Antibody recognition of a clostridial DUF4363 family protein

The target was a DUF4363 family protein from Clostridium: MTLGILYLVLIFIFFYYGKKNYLQKAKRINKNLEEFNLDILKTYNSLNLNNQSRLLNGLTDIESYYFNSIMDNSFPYSQNINKVQTYMFHLEEIMKKLKILKRKQIKEDSLNNKLSY

The starting antibody Fv, with heavy (HC) and light (LC) chains each numbered sequentially, was: VH: QVQLVQSGGEVKKPGASVKVSCKASGYTSTPSDISWVRQAPGQGLEWMGWILAYDGVTKYAQKVQGRVSMTIDTHTSTANMELRSLRSDDTAVYYCAKIGSDDDSSGSLYAMGVWGQGTTVTVSS VL: DVVMTQSPLSLPVTLGQPASISCRSSQSLSTDFGDVYLSWFQQRPGQSPRRLIYKVSDRDSGVPDRFSGSGSGTDFTLKISRVEAEDVGVYYCMQSLKGPYTFGGGTKVEIK

Here is the predicted structure of the unmutated complex.
């Protein structure tokens, strides 16, 4: 067996395992992204109609694009790890806005309960 | 550090098309979402549209809707803006600007933290 | 479209003196979330625009602390506490909440 053939086999094995490791990492990150998008959907659906309207009016153009893609099940999932990290940035801002409205709604509900008596 | 390097200036006749390129260079592992802005001589800044790098989704200003096409080649990290049916009032410096950010996520949400050097397009008969 | 109106159009200042630039939007830029998508840009003669301020008052990295932004709703202000020679140029406000993104008409800062 020539040393040249052994060298080519080792290079091939190196690239094979490198690609496998990258794809596994991408799969894990995409699973976390899917869970995050589900949390966005669940949080939005827990808001009353007034607070849902407040969210939609307060999203930027780009945030609105990603939010609508979650709502209509067309979110552009990708195996490119860098693309997924870019998505997470926008999704975190959407979730921040959702959490503000959720806290506001809880406070509103508490006040209404006090007044009902 | 992301830098945006644009193609060189061009002189065009009315009715022609122009294509301005914008290449991200320096430290980057991701293509950037890009906004395009133009500035006529002695005038202010005018937003033309944005493009999302990985989706190819665009939004154009109504004034240029129908005449403009924006693309990103994610392999080469190069954005292109083509403006067709040129008129003399399209004479301007054309800028690309990064919407997203590698360094400061808060900054990127407020748009245009990194700008190209500009490309002068002159439309004259 | 959100119209952004700047004043003054031209602002001659003496070195070391303060400068104040006004920007008014045709619609409120307030949201229920506290963040306001209002930015300020500086364009020195012959250069590309450079972002100075985002979120009304947050300075970009490397921007001197003599630059400050303030305001809410429809009324916003950029202040330069002590104008330096390098501050000559045109300043623009921009809103980025609603598309199309829109700029003010610009304010030219000159040294007397």
């Amino acid at each position: 067996m020539t040393l040249g053939i052994l060298y080519l086999v080792l290079i091939f094995i190196f690239f094979y395992y490198g690609k496998k490791n990258y794809l596994q990492k991408a799969k894990r990150i995409n699973k976390n992204l899917e869970e995050f998008n589900l949390d966005i959907l669940k949080t939005y659906n827990s808001l009353n109609l007034n607070n849902q309207s407040r969210l939609l009016n307060g999203l930027t153009d780009i945030e609105s694009y990603y939010f609508n893609s979650i709502m209509d099940n067309s979110f552009p999932y990708s195996q490119n790890i860098n693309k997924v990290q870019t998505y997470m940035f926008h999704l975190e801002e959407i979730m921040k806005k959702l959490k503000i409205l959720k806290r506001k709604q809880i406070k509103e509900d508490s006040l209404n309960n006090k007044l009902s008596y | 550090q992301v830098q945006l390097v644009q193609s060189g200036g061009e002189v065009k006749k009315p009715g022609a098309s122009v294509k301005v390129s914008c290449k991200a260079s320096g430290y980057t592992s991701t293509p950037s979402d890009i906004s395009w802005v133009r500035q006529a001589p002695g005038q202010g800044l005018e937003w033309m549209g944005w493009i999302l790098a990985y989706d190819g989704v665009t939004k154009y200003a109504q004034k240029v809707q129908g005449r403009v096409s924006m693309t990103i080649d994610t392999h080469t990290s190069t954005a292109n803006m083509e403006l067709r049916s040129l008129r003399s009032d399209d004479t301007a410096v054309y800028y690309c600007a990064k919407i997203g950010s590698d360094d400061d996520s808060s900054g990127s949400l407020y748009a245009m933290g990194v700008w190209g050097q500009g490309t002068t397009v002159t439309v004259s008969s | 479209d959100v119209v952004m109106t700047q004043s003054p159009l031209s602002l001659p200042v003496t070195l070391g003196q303060p400068a104040s630039i006004s920007c008014r939007s045709s619609q409120s830029l307030s949201t229920d979330f506290g963040d306001v998508y209002l930015s300020w840009f500086q364009q020195r003669p012959g250069q590309s625009p450079r972002r100075l301020i985002y979120k009304v008052s947050d300075r970009d990295s490397g921007v001197p602390d003599r630059f400050s932004g303030s305001g809410s709703g429809t009324d916003f202000t950029l202040k330069i506490s002590r104008v330096e020679a390098e501050d000559v140029g045109v300043y623009y406000c921009m809103q980025s909440l609603k598309g199309p993104y829109t700029f003010g008409g610009g304010t030219k800062v000159e040294i007397k």

All structures and outcomes here are computed predictions, untested by experiment.

The first candidate combined LC D32→N and LC Y37→T, both in CDR-L1, and ranked lower than the starting design. The neutral asparagine stayed against target R54 but gave up the salt bridge to target K104. The short threonine lost tyrosine's contact with target T60 and its hydrogen bond to target K97. Either loss could have mattered, and the parent was kept.

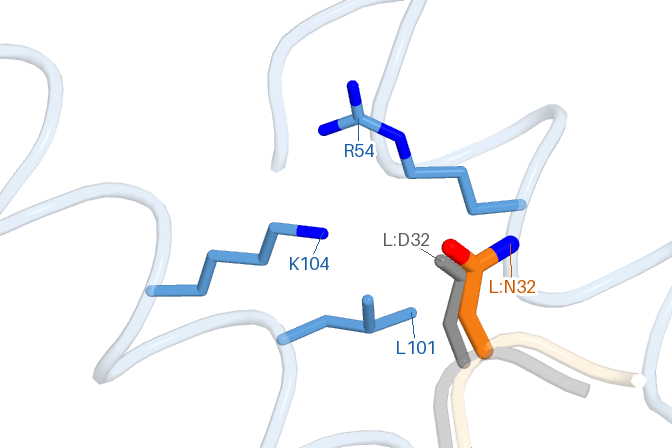
LC D32→N is shown with target R54, L101 and K104, with the old side chain gray, the new one orange and target residues blue. Here and below, any dashes link polar atoms that lie close in one sampled model; a bond that most other predictions lack is treated as absent in the text.

LC T31→I in CDR-L1, paired with LC K98→H in CDR-L3, increased predicted affinity. Isoleucine lay against target G58 as threonine had, and its hydrocarbon surface may better suit the helix face exposed by a glycine. Lysine had only grazed target N57 and D61, and histidine made no lasting contact. Elsewhere, HC Y54 gained contacts with target Y66 and F75, while the salt bridge from LC D32 to target K104 disappeared. Both mutations entered the parent, their contributions unresolved.

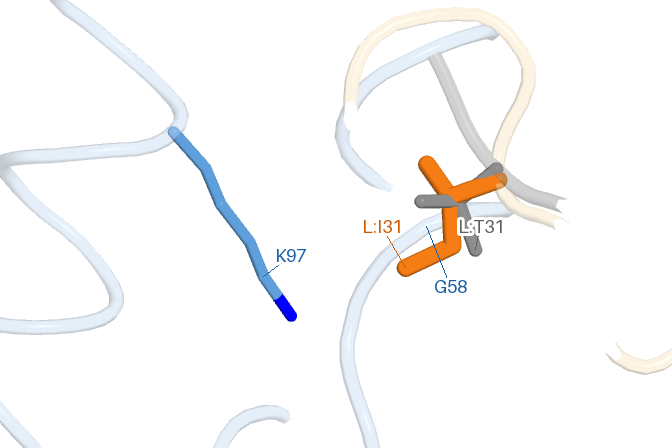
LC T31→I is shown with target G58 and K97.

With HC Y54→I in CDR-H2 and HC M112→L in CDR-H3, the next candidate ranked higher. Isoleucine gave up tyrosine's hydrogen bonds to the target backbone at P76 and S78 but still nestled among target Y66, P76, K83, V84 and Y87. A compact nonpolar side chain may fit this largely hydrophobic patch more easily. Neither residue at HC 112 held a target contact, although an indirect effect remained possible. The pair was carried forward.

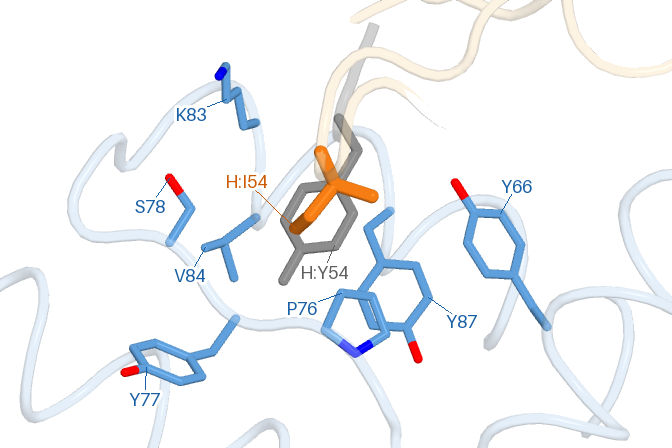
HC Y54→I is shown with target Y66, P76, Y77, S78, K83, V84 and Y87.

LC I31→V together with LC Y37→F produced a large predicted loss. Valine still met target G58 and phenylalanine still met target T60, but removing the tyrosine hydroxyl eliminated the hydrogen bond to target K97. Both replacements of LC Y37 had now broken this bond, suggesting that it mattered, though neither was tested alone. The parent stood.

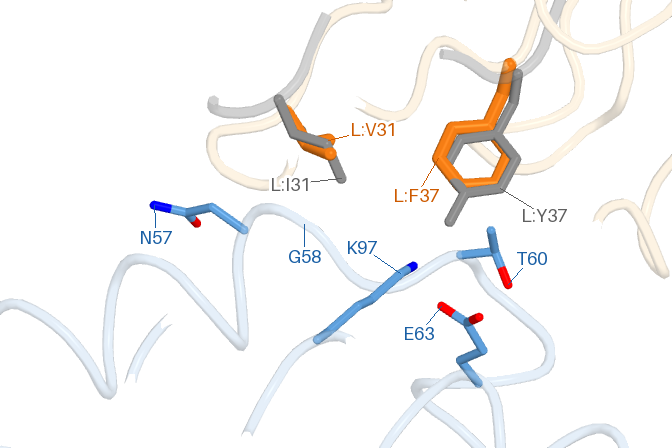
LC Y37→F and LC I31→V are shown with target N57, G58, T60, E63 and K97.

The candidate carrying LC I31→A and, in CDR-L3, LC L97→Y was expected to be a weaker binder. Alanine, presumably too short, lost contact with target G58. The bulky tyrosine touched that glycine instead, abandoning leucine's contact with target T60. Neither mutation was retained.

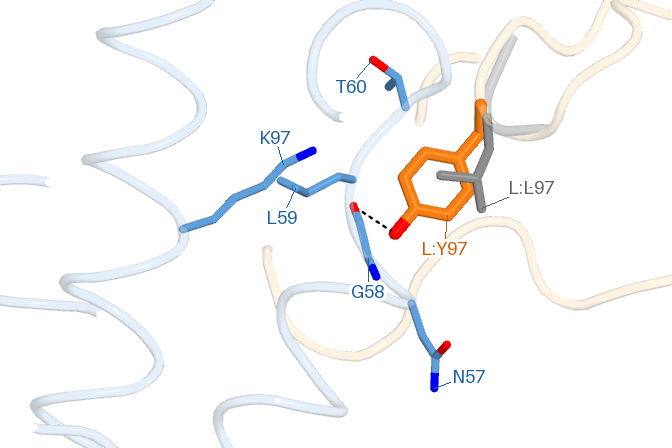
LC L97→Y is shown with target N57, G58, L59, T60 and K97.

HC I99→H, a single mutation in CDR-H3, was computed to be favorable. Isoleucine had rested against target I62, whereas histidine hardly reached it, so the local contacts did not explain the result. Farther away, HC T30 gained a hydrogen bond to target Q85 and LC D32 recovered its salt bridge to target K104, while HC D33 lost a hydrogen bond to target H90. The benefit may have come from a shift in how the antibody sat. This candidate became the parent.

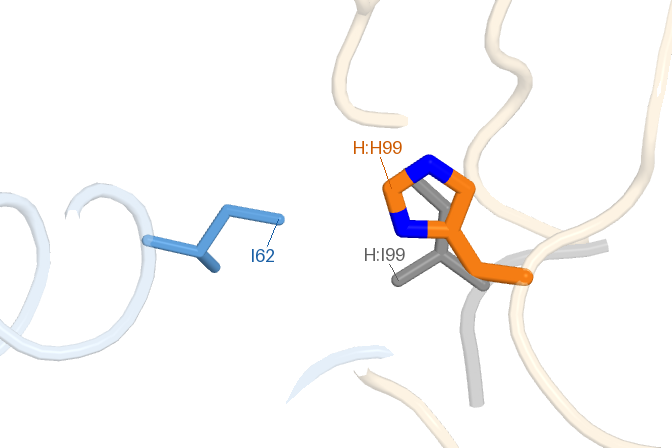
HC I99→H is shown with target I62.

Predicted affinity decreased with HC V57→G in CDR-H2 and the reversion LC H98→K. Glycine, lacking a side chain, lost most of valine's contact with the ring of target Y65, and may also have loosened the loop. Lysine added a hydrogen bond to the backbone of target N57, but the bond from HC T30 to target Q85 was lost. The parent was unchanged.

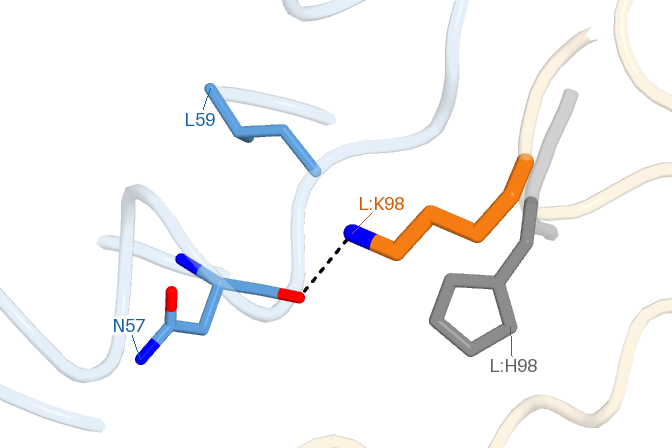
LC H98→K is shown with target N57 and L59.

LC H98→K was next paired with HC D33→A in CDR-H1, and this candidate ranked far lower. Lysine now hydrogen-bonded to the target backbone at L56 and L59. Aspartate had lightly touched target T86 and H90, while alanine only brushed target I62. Nearby, HC T30 and HC P31 lost contacts with target Q85 and N82, respectively, so the aspartate may have helped position its loop. The lysine could also have been responsible, and both mutations were dropped.

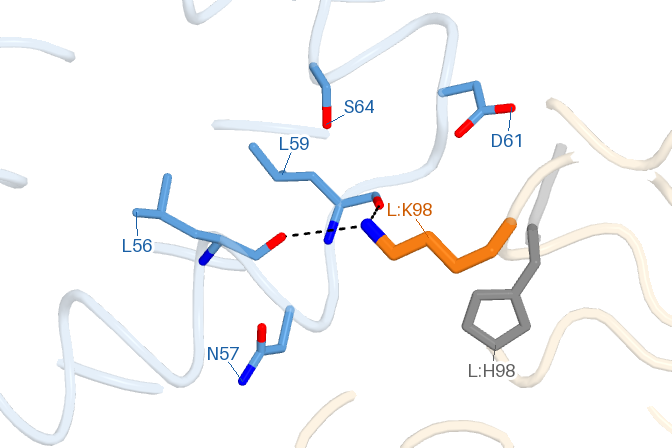
LC H98→K is shown with target L56, N57, L59, D61 and S64.

HC L109→Y in CDR-H3 and LC D60→A in CDR-L2 were together computed to be unfavorable. Tyrosine kept leucine's contacts with target F89 and H90 and also reached target I62, while LC 60 made no steady contact in either form. The larger ring may have displaced other loops, since the bond to target Q85 vanished and HC I54 left target Y66. The parent remained.

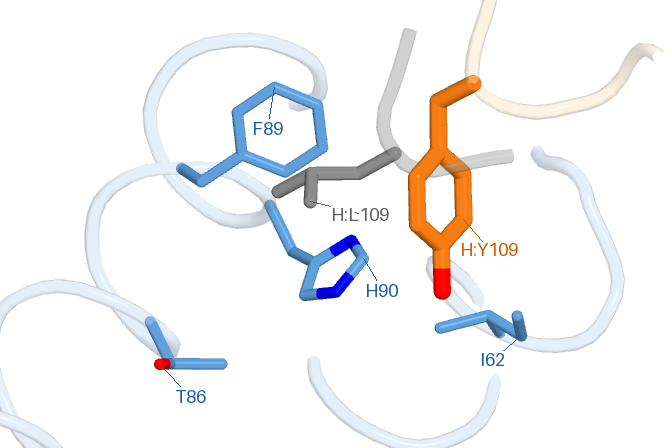
HC L109→Y is shown with target I62, T86, F89 and H90.

A much weaker binder was expected from HC L52→K with HC V57→T, both in CDR-H2. In the parent, leucine covered target I62 and Y65, and valine also lay against Y65. The mutant complex could not be modelled reliably, so its contacts were unknown. Placing a charge and a hydroxyl on this hydrophobic surface was plausibly costly, and the pair was discarded.

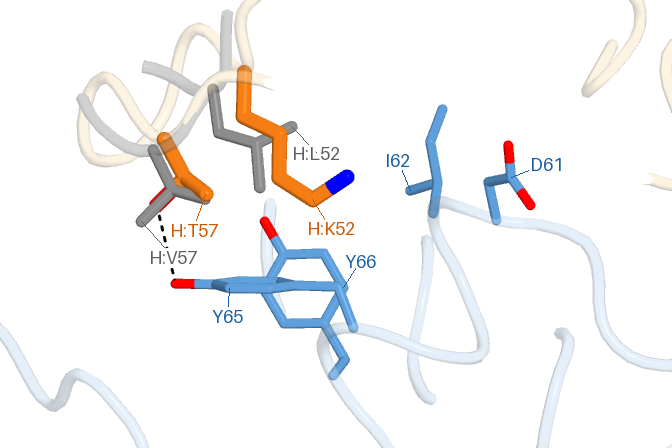
HC L52→K and HC V57→T are shown with target D61, I62, Y65 and Y66.

HC P31→Q in CDR-H1 and HC A53→H in CDR-H2 gave a predicted loss. Proline's rigid ring had sat against target N82 and T86, whereas the flexible glutamine found no stable partner. Histidine, like alanine, made only marginal contact with target T86, and neighboring HC I54 lost target Y66 and P76. The candidate was set aside.

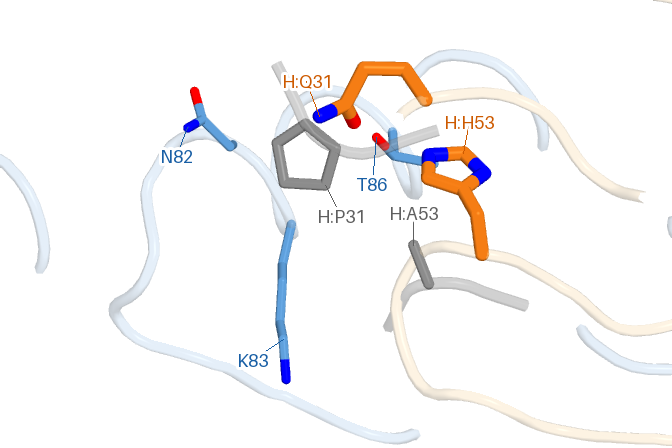
HC P31→Q and HC A53→H are shown with target N82, K83 and T86.

Predicted affinity fell sharply with HC I54→F and the adjacent HC D55→E. Phenylalanine left target Y66, P76 and Y87 to lie against target N82, K83 and T86. Glutamate preserved aspartate's hydrogen bond to target Y65 but lost contact with target P76. Tyrosine had earlier occupied isoleucine's patch, so ring size alone seemed an insufficient explanation, and the longer acid may have contributed. The parent was retained.

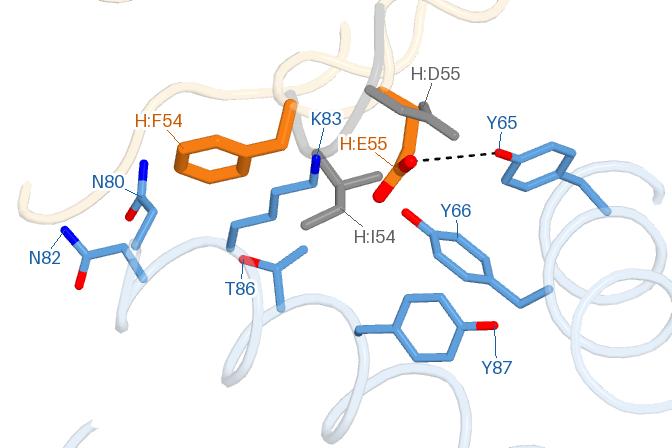
HC I54→F and HC D55→E are shown with target Y65, Y66, N80, N82, K83, T86 and Y87.

The combination of HC I54→Q and, in CDR-L1, LC F33→N was computed to be strongly unfavorable. Glutamine formed a backbone hydrogen bond with target K83 but lost target Y66 and P76. Phenylalanine had spanned target L55, G58, K97, I100 and L101, of which the small, polar asparagine reached only I100. Reduced nonpolar burial at both sites was a likely cause, and neither mutation was kept.

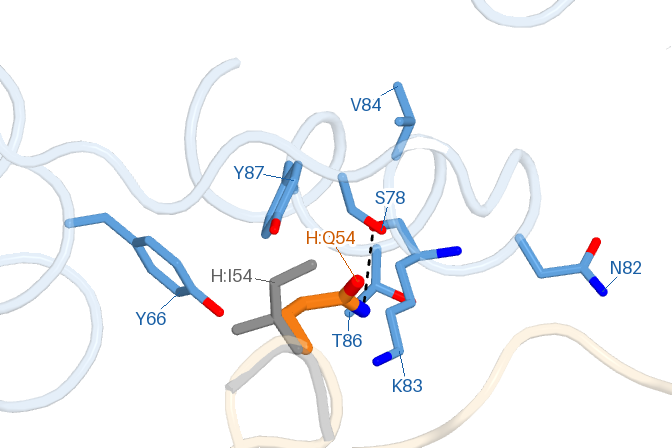
HC I54→Q is shown with target Y66, S78, N82, K83, V84, T86 and Y87.

HC H99→W alone ranked lower than the parent. Where histidine had skimmed target I62, tryptophan pressed against target F89 and H90. HC L109 lost its own contact with H90, suggesting competition for space, and the bond to target Q85 disappeared, although HC D33 regained its bond to H90. Histidine stayed.

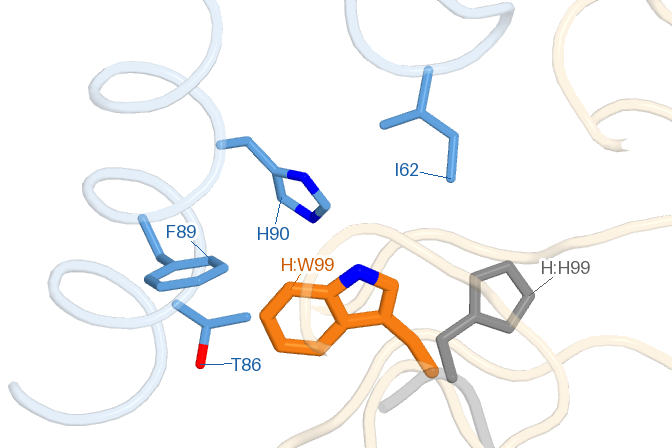
HC H99→W is shown with target I62, T86, F89 and H90.

The best design carried HC Y54→I, HC I99→H, HC M112→L, LC T31→I and LC K98→H, and ranked far higher than the start, with a confidently predicted interface.

Its sequence was: VH: QVQLVQSGGEVKKPGASVKVSCKASGYTSTPSDISWVRQAPGQGLEWMGWILAIDGVTKYAQKVQGRVSMTIDTHTSTANMELRSLRSDDTAVYYCAKHGSDDDSSGSLYALGVWGQGTTVTVSS VL: DVVMTQSPLSLPVTLGQPASISCRSSQSLSIDFGDVYLSWFQQRPGQSPRRLIYKVSDRDSGVPDRFSGSGSGTDFTLKISRVEAEDVGVYYCMQSLHGPYTFGGGTKVEIK

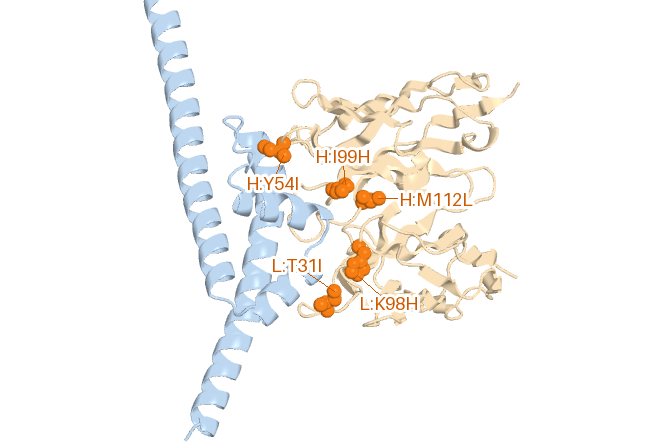
The whole final complex is shown with the target pale blue, the binder pale orange and side chains that differ from the start as orange spheres.

The predictions favored nonpolar side chains over the target's hydrophobic patches: HC L52 and HC V57 along I62 and Y65, the compact HC I54 among Y66, P76 and Y87, HC L109 against F89 and H90, and the aromatic LC F33 across L55, I100 and L101. Isoleucine at LC 31 and proline at HC 31 also belonged to the favored set. HC W50 against target D61 and I62, and the salt bridge from HC K59 to target D61, persisted but were never varied.

Polar contacts in the favored design came from LC Y37 donating its hydroxyl to a bond with target K97, the acidic LC D32 pairing with target R54 and K104, HC D55 bonding to target Y65, and HC T30 bonding to target Q85. Histidine was preferred at HC 99 despite little direct contact, and this was the only position whose effect was isolated. The paired mutations argued more tentatively against placing polar groups on the hydrophobic patches, removing the LC Y37 hydroxyl, trimming LC I31 or HC V57, and adding bulky rings at HC 109 or LC 97.